# Reshaping a minibinder for the recombination protein RecR

Our target is RecR from an unclassified Spiroplasma: MIEDIILKLKGINGISTKTAEKILFDLISNDKLDDLTEVIAMINSDLSLCDKCFFVRENKKCIFCDANDRNNSKLCVVATIADGFRISKSKYDGLIHVLGGEIDLRKNILPDSLDFNSLISRVNNFKEVILAFNYTIEGEVTSNYIIKRLSTKKIKVTKLAKGMPVGNVLDYVDETTLNDAFKNRK

Our starting design is a helical minibinder of 67 residues: SFLEELIEILERAVEEAENNGPPEDLEKVFFVADLLGIDKEEVLDYLGSISENLKEIAEEVLEEIEQ

Structure prediction before any mutation:
């Protein structure tokens, strides 16, 4: 019973066995099950995926696609919602596109496994596409694949400046570093 | 370097597959090498340092890709 619950918690990305144990036993020992149930209910009722950029909608409104005050000539492409969330806290004033992953041979994630077609069909509405993938083999392969797919289009394609931290996790680039990466993009 | 990382990925796949490194895995390596701008001769030379048979298989795969 306890082991099965721990195994299910580990199914959530970023949760180790030790972290799963701490979560489970804290929920029980400190009577936090109602708090967690409320969190789950809020996620179910208040959050959904945007069908244009695949970022999160809050109460059916995407802070990028449904915004009145954003620069709709720039599109920043990211691997994950977490990356998009960090960009939402920066000075970047354009729109975003969440790809949902990176090309990754180790995980057998190939171009067919990712929705590049939604991205490619969308870019015609923009003057610039900014690639904000991590500086890793996976991020470089993914960036260069997108550049290759866009090579027949008259669109400016840039990459964020090198120096962003590695990884797709919720590990956090500070606002100043991210703003500098946009400023120095090429 | 990205070549070293790419070769490590291939080596791990071969080890897990017990010498049945299929042509599909080599095609994926060459596909990624192309996207990274890595010279296909460098990939072939490294594979040959592991096994001449592996280099020969990779050369056949490369010829099929380039057709």
């Amino acid at each position: 019973m306890i082991e099965d619950i721990i195994l299910k918690l580990k199914g959530i990305n970023g949760i180790s066995t030790k972290t799963a144990e701490k979560i489970l036993f804290d929920l029980i020992s400190n009577d936090k099950l109602d708090d967690l149930t409320e969190v789950i209910a809020m996620i179910n009722s208040d959050l959904s995926l945007c069908d244009k950029c695949f970022f999160v909608r809050e109460n059916k409104k995407c802070i990028f696609c449904d915004a009145n005050d954003r620069n709709n000539s720039k599109l920043c492409v990211v691997a994950t919602i977490a990356d998009g969330f960090r960009i939402s806290k920066s000075k970047y004033d354009g729109l975003i596109h969440v790809l949902g992953g990176e090309i990754d041979l180790r995980k057998n994630i190939l171009p067919d496994s990712l929705d590049f077609n939604s991205l490619i069909s969308r870019v015609n509405n923009f003057k610039e596409v900014i690639l904000a993938f991590n500086y890793t083999i996976e991020g470089e392969v993914t960036s260069n694949y997108i550049i290759k797919r866009l090579s027949t289009k008259k669109i400016k394609v840039t990459k964020l400046a090198k120096g962003m931290p590695v990884g797709n996790v919720l590990d956090y680039v500070d606002e100043t570093t991210l703003n500098d990466a946009f400023k120095n993009r090429k | 370097s990205f070549l070293e990382e790419l070769i490590e990925i291939l080596e791990r796949a071969v080890e897990e597959a017990e010498n049945n490194g299929p042509p599909e895995d080599l095609e994926k390596v060459f596909f990624v090498a192309d996207l990274l701008g890595i010279d296909k001769e460098e990939v072939l030379d490294y594979l040959g340092s592991i096994s001449e048979n592996l280099k020969e298989i990779a050369e056949e795969v490369l010829e099929e890709i380039e057709q």

The site on RecR offers hydrophobic side chains, including Leu105, Ile137, Val141 and Tyr145, alongside polar ones such as Arg106, Asn108, Glu140 and Lys148. The binder meets them with its first two helices. As we go, any residue numbered above 100 belongs to the target.

The structures and binding outcomes we discuss are computed predictions, with no measurements behind them. Each mutant is made from, and compared with, the best design so far, which we call the working design.

## 1. p.Ile9Gln and p.Leu35Asn

Incorporating p.Ile9Gln and p.Leu35Asn is predicted to reduce affinity sharply. The binder's Ile9 rests against the target's Leu105 and Arg106, while Leu35 lies against Val141, Asn144 and Tyr145. With both made polar, the binder cannot be placed reliably, plausibly because it loses hydrophobic contact.

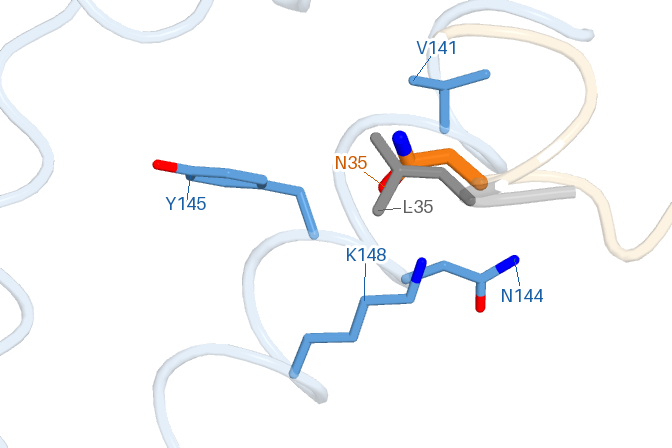
Here is p.Leu35Asn, old side chain gray and new orange, with target Val141, Asn144, Tyr145 and Lys148 in blue. Throughout, dashed lines are the polar contacts of just the one model drawn; the description keeps to bonds found in a majority of the models.

## 2. p.Asp34Pro and p.Leu35Asp

Try p.Asp34Pro with p.Leu35Asp, and modelled binding drops steeply. No dependable pose emerges. Proline cannot keep Asp34's salt bridge to the target's Lys148 and may distort helix 2, while aspartate puts a charge in Leu35's largely hydrophobic seat.

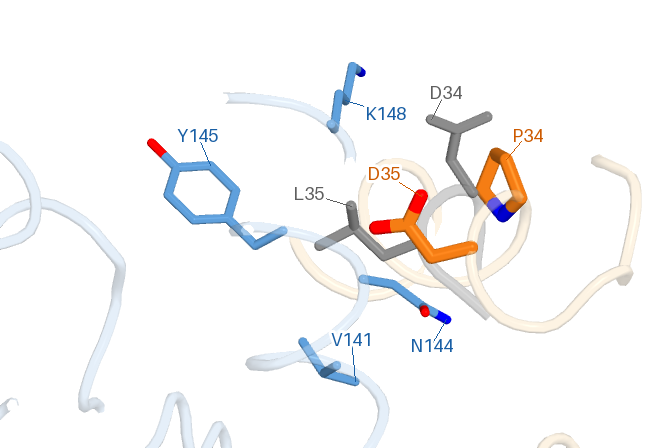
We see p.Asp34Pro and p.Leu35Asp overlaid on the earlier pose, by target Val141, Asn144, Tyr145 and Lys148.

## 3. p.Asp34Ala and p.Leu36Glu

All told, the mutant with p.Asp34Ala and p.Leu36Glu is expected to bind far more weakly. Its placement is uncertain. Alanine forfeits the Lys148 salt bridge, and since Leu36 nestles against the target's Ile137, Glu140 and Val141, glutamate there probably faces both burial and repulsion.

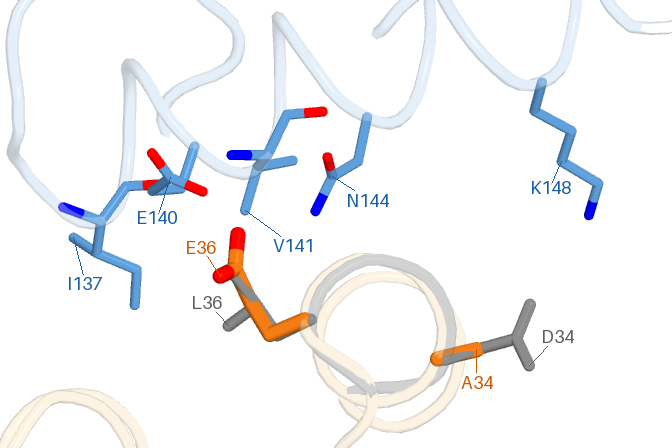
This overlays p.Asp34Ala and p.Leu36Glu on the earlier pose, near target Ile137, Glu140, Val141 and Lys148.

## 4. p.Phe2His and p.Lys28Thr

For predicted binding, p.Phe2His with p.Lys28Thr is strongly detrimental. Phe2, early in helix 1, contacts the target's Tyr135, Thr136, Ile137 and Glu140. Lys28, in helix 2, runs along Leu105 and Leu110 and hydrogen-bonds to Asn108. A more polar ring and a shorter side chain may be poor substitutes, though we have no trustworthy pose to check.

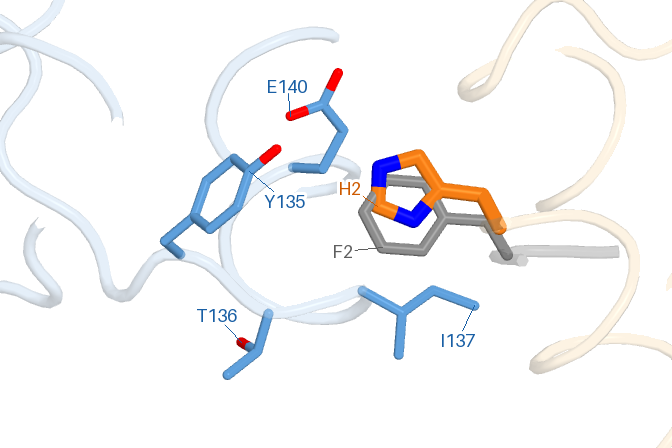
Here is p.Phe2His beside target Tyr135, Thr136, Ile137 and Glu140.

## 5. p.Leu6Ile and p.Lys28Ile

The prediction for p.Leu6Ile with p.Lys28Ile: probably a much worse binder. The complex is again uncertain. Isoleucine cannot supply Lys28's side-chain hydrogen bond, and its branching near the backbone may fit poorly where Leu6 meets the target's Ile137.

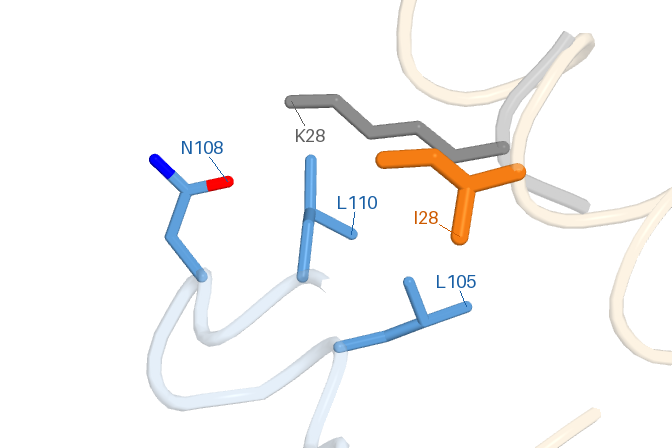
We see p.Lys28Ile overlaid on the earlier pose, by target Leu105, Asn108 and Leu110.

## 6. p.Asp34Glu and p.Leu35Phe

Incorporating p.Asp34Glu and p.Leu35Phe is predicted to reduce affinity. We keep an acid for the target's Lys148 and a hydrophobe for Val141 and Tyr145, but both grow larger. Size may be the trouble, although the mutant cannot be positioned with confidence. The starting sequence remains our working design.

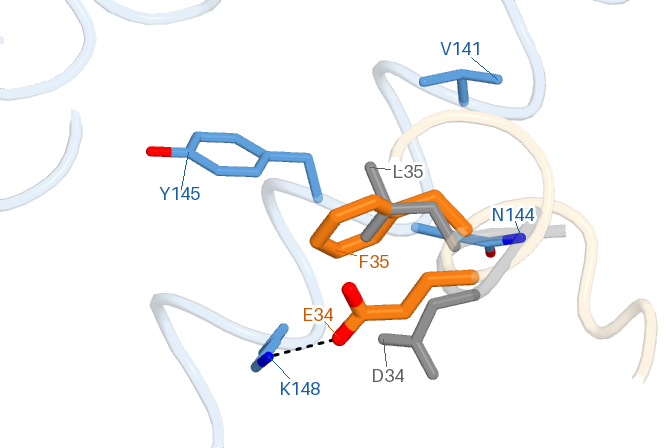
Here are p.Asp34Glu and p.Leu35Phe with target Val141, Asn144, Tyr145 and Lys148.

## 7. p.Arg12Glu and p.Pro22Ile

Try p.Arg12Glu with p.Pro22Ile, and modelled binding rises. Arg12 in helix 1 holds a positive charge near the target's Arg106, whereas Glu12 forms a salt bridge with it. Turning repulsion into attraction is a likely explanation, but position 22 in helix 2, though without lasting target contact, may contribute too. We carry both changes forward.

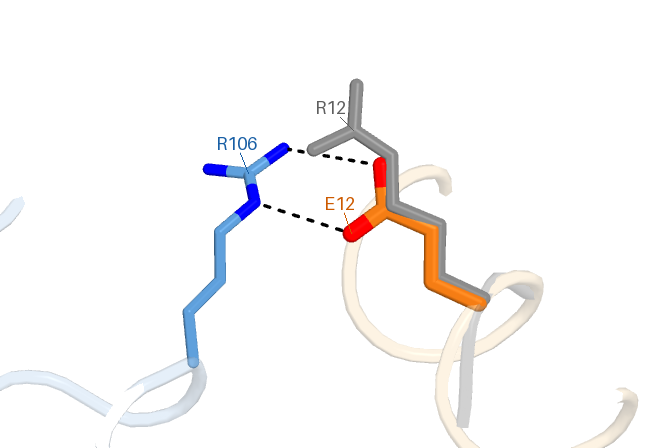
This is p.Arg12Glu beside target Arg106.

## 8. p.Val32Ala and p.Tyr46Glu

All told, the mutant with p.Val32Ala and p.Tyr46Glu is expected to bind more strongly. Val32 in helix 2 presses against the target's Leu105 and Val141, which alanine only grazes, and the binder's Leu35 also loses Val141. Position 46, in helix 3, has no persistent target contact either way. The contacts do not explain this gain. Both changes join the working design.

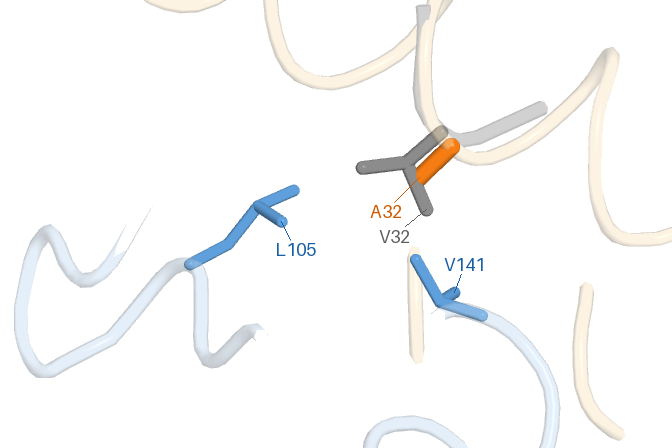
We see p.Val32Ala with target Leu105 and Val141.

## 9. p.Glu5Tyr and p.Glu12Asp

For predicted binding, p.Glu5Tyr with p.Glu12Asp is very harmful. Where Glu5 merely brushes the target's Ile137, tyrosine leans on Ile137 and Arg106 and hydrogen-bonds to Glu138. Asp12 keeps the Arg106 salt bridge, and the binder's Glu8 adds its own. But Phe2 loses Thr136, and Leu6 and Leu36 lose Ile137, so the new contacts may come at the expense of more valuable packing.

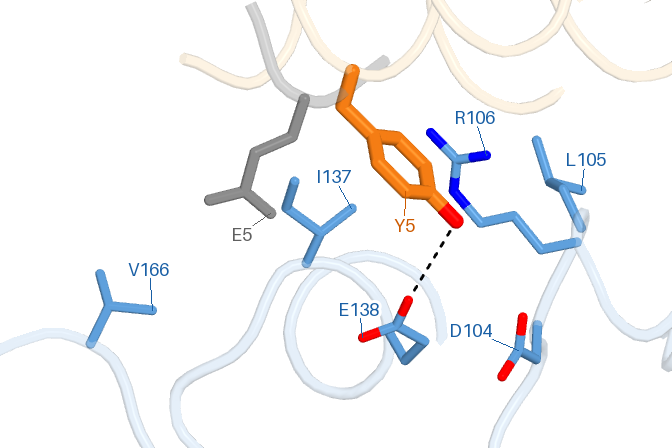
Here is p.Glu5Tyr among target residues including Arg106, Ile137 and Glu138.

## 10. p.Glu8Gln and p.Phe31Trp

The prediction for p.Glu8Gln with p.Phe31Trp: probably neutral. Position 8 only skims the target's Arg106 either way. In helix 2, tryptophan keeps Phe31's contacts with Pro111 and Tyr145 and adds Ile103 and Val141, while Lys28 loses Leu105. Perhaps these effects cancel. We keep neither change.

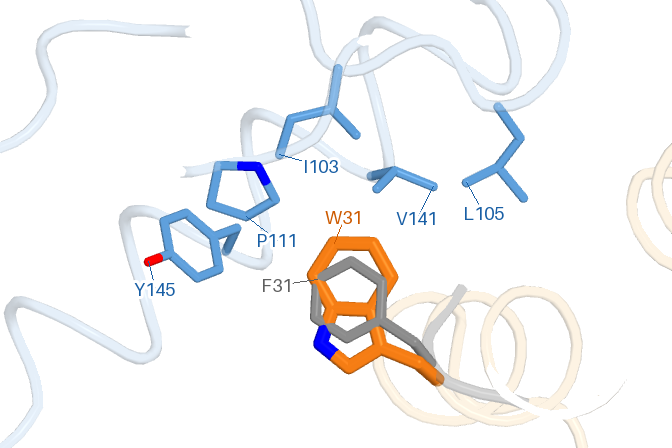
This is p.Phe31Trp with target Ile103, Leu105, Pro111, Val141 and Tyr145.

## 11. p.Glu11Ile and p.Asn19Pro

Incorporating p.Glu11Ile and p.Asn19Pro is predicted to boost affinity. Neither position steadily touches RecR, before or after, although the binder's Ile9 now reaches the target's Ile137. A subtle adjustment of helices 1 and 2 is possible, but direct contacts give no explanation. Both changes enter the working design.

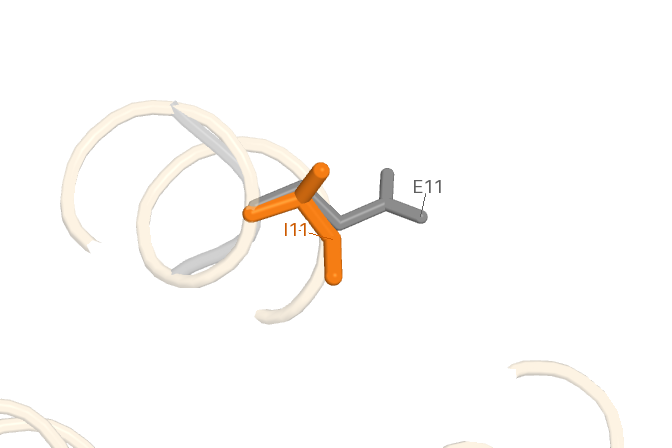
Here is p.Glu11Ile, with no target residue near enough to draw.

## 12. p.Phe2Val and p.Leu35Ile

Try p.Phe2Val with p.Leu35Ile, and modelled binding drops. Valine shrinks Phe2's broad contact to a light touch on the target's Ile137. Ile35 gains Val141 but lacks Leu35's backbone hydrogen bond to Asn144. Lys28 also loses Leu105, and Leu36 loses Ile137. Either change could be responsible.

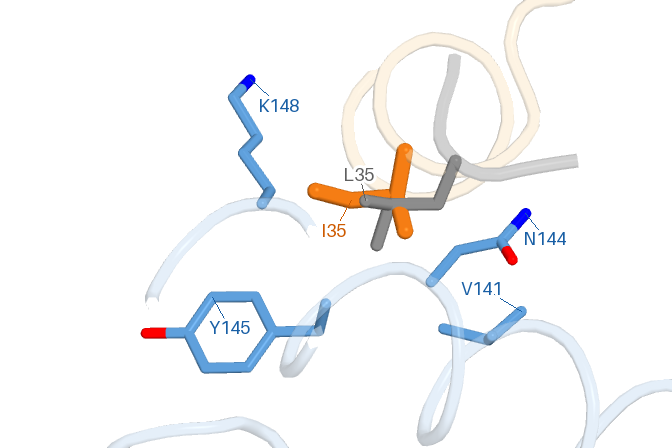
We see p.Leu35Ile beside target Val141, Asn144, Tyr145 and Lys148.

## 13. p.Glu12Gln and p.Phe31Tyr

All told, the mutant with p.Glu12Gln and p.Phe31Tyr is expected to bind much more weakly. Neutral Gln12 gives up the salt bridge to the target's Arg106, while Tyr31 keeps Pro111 but loses Tyr145. The missing charge pair and the missing aromatic contact may both matter.

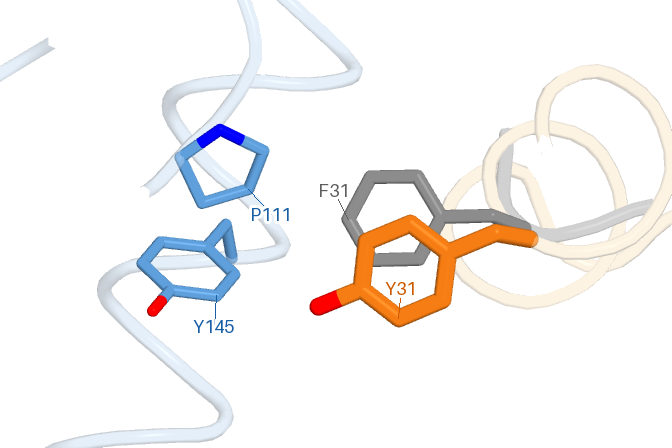
This is p.Phe31Tyr with target Pro111 and Tyr145.

## 14. p.Phe2Tyr and p.Leu6Ile

For predicted binding, p.Phe2Tyr with p.Leu6Ile is detrimental. Tyr2 retains the target's Ile137 and Glu140 but leaves the loop residues Tyr135 and Thr136, perhaps because its hydroxyl is hard to accommodate. Ile6 still meets Ile137, but Ile9 no longer does, and Lys28 slips off Leu105.

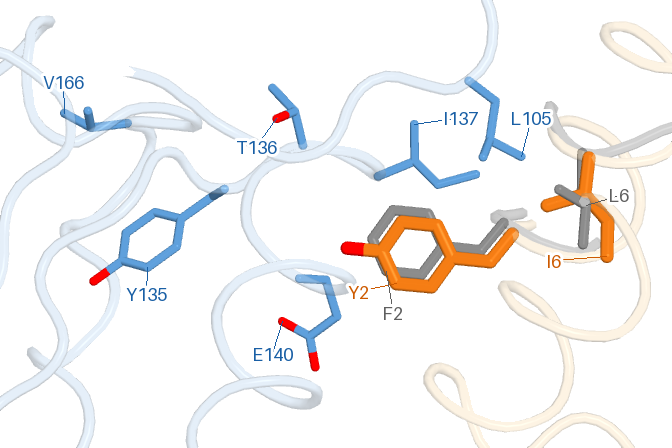
Here are p.Phe2Tyr and p.Leu6Ile near target Tyr135, Thr136, Ile137 and Glu140.

## 15. p.Phe2Lys and p.Lys28Phe

The prediction for p.Phe2Lys with p.Lys28Phe: probably a far worse binder. Lys2 gains a salt bridge to the target's Glu140 but abandons Tyr135 and Thr136. Phe28 adds Ile103 but loses the Asn108 hydrogen bond. Along helix 1, Glu5, Ile9 and Glu12 gain packing while Leu6 loses Ile137. Apparently the gains cannot replace what is lost.

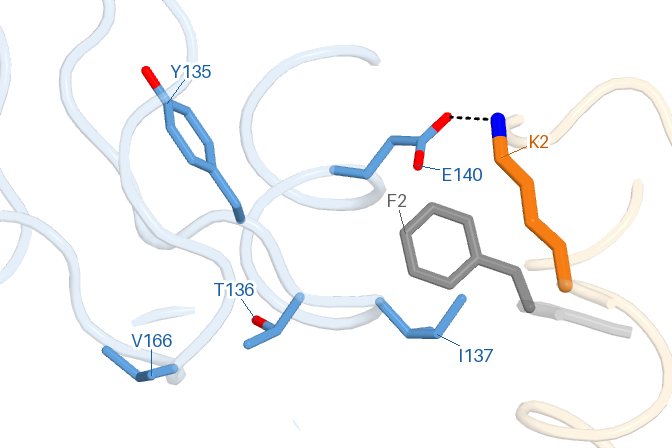
We see p.Phe2Lys near target Tyr135, Thr136, Ile137 and Glu140.

## 16. p.Glu5Leu and p.Lys28Asp

Incorporating p.Glu5Leu and p.Lys28Asp is predicted to reduce affinity greatly. Leu5 still only grazes the target's Ile137 and drops a faint contact with Val166. Asp28 stays against Leu105 and Leu110 without bonding to Asn108. Its shorter reach and reversed charge are plausible causes, though we cannot separate the two changes.

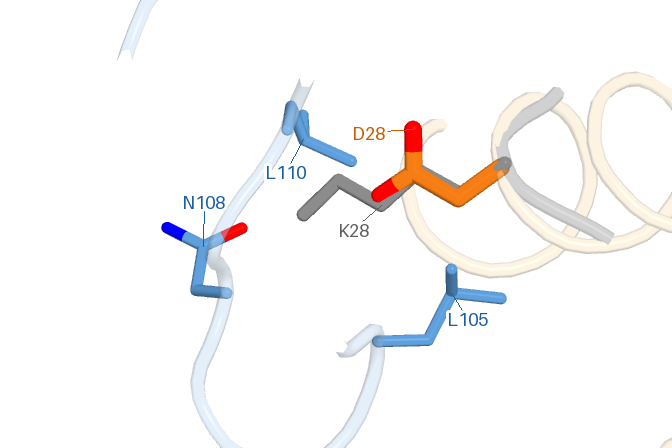
This is p.Lys28Asp with target Leu105, Asn108 and Leu110.

## 17. p.Phe2Ile and p.Asp34Glu

Try p.Phe2Ile with p.Asp34Glu, and modelled binding falls sharply. Of Phe2's contacts, isoleucine keeps just a trace with the target's Ile137. Glu34 loses the Lys148 salt bridge despite keeping its charge, suggesting that length matters. Meanwhile Glu5 settles onto Ile137, Ile9 leaves it, and Lys28 loses Leu105.

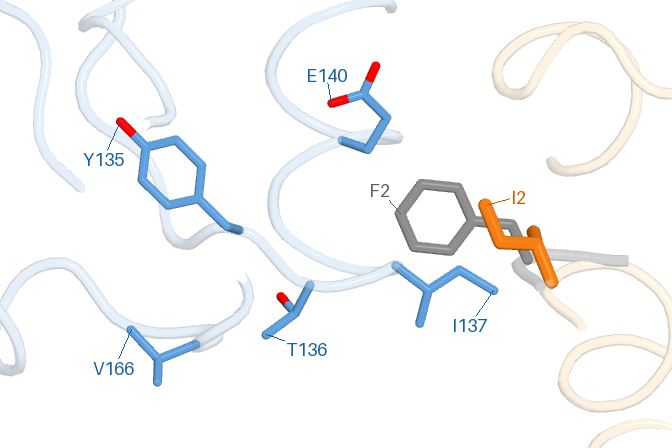
Here is p.Phe2Ile near target Tyr135, Thr136, Ile137 and Glu140.

## 18. p.Glu12Asp and p.Ala32Arg

All told, the mutant with p.Glu12Asp and p.Ala32Arg is expected to bind far more weakly. No reliable pose results. Mutant 9 shows that Asp12 can reach the target's Arg106, so we might suspect the bulky, charged arginine beside Leu105 and Val141. Yet both Asp12 mutants fare badly, so aspartate may share the blame.

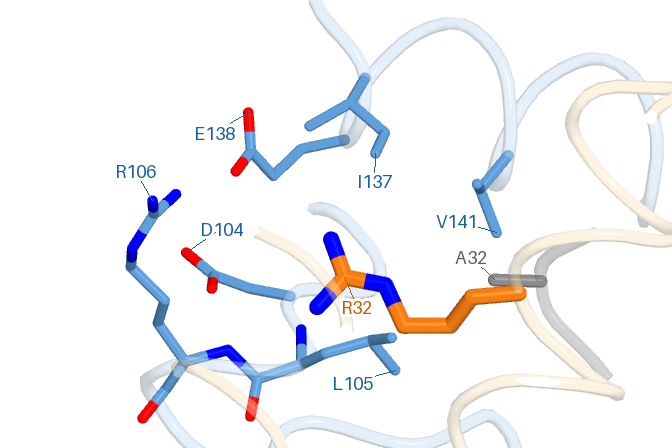
We see p.Ala32Arg overlaid on the earlier pose, near target Leu105, Arg106, Ile137 and Val141.

## What RecR asks of a binder

The best design overall is mutant 11, predicted to bind far better than the start, with a confidently modelled interface. It carries p.Glu11Ile, p.Arg12Glu, p.Asn19Pro, p.Pro22Ile, p.Val32Ala and p.Tyr46Glu.

Its sequence is: SFLEELIEILIEAVEEAEPNGIPEDLEKVFFAADLLGIDKEEVLDELGSISENLKEIAEEVLEEIEQ

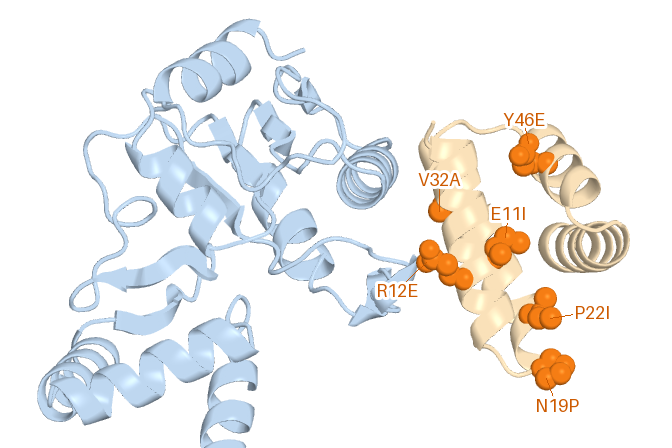
Here is the whole final complex, target pale blue and binder pale orange, with side chains that differ from the start as orange spheres.

Because every change comes paired with another, our lessons about single positions are inferences. The predictions favor a hydrophobic face on the binder: Phe2 against the target's Tyr135, Thr136, Ile137 and Glu140, with Leu6, Ile9 and Leu36 gathered around Ile137. Phe31 and Leu35 cover Tyr145, and tryptophan appears tolerable at 31. At position 32, a small alanine suffices.

Around that face, they favor polar side chains of suitable charge and reach: the binder's Glu12 for the target's Arg106, Lys28 for Asn108, and Asp34 for Lys148.

They disfavor replacing Phe2 or Lys28, putting polar residues at 9, 35 or 36, and placing arginine at 12 or 32. Even conservative swaps deserve caution, as do new contacts that come at the cost of the packing around the target's Ile137.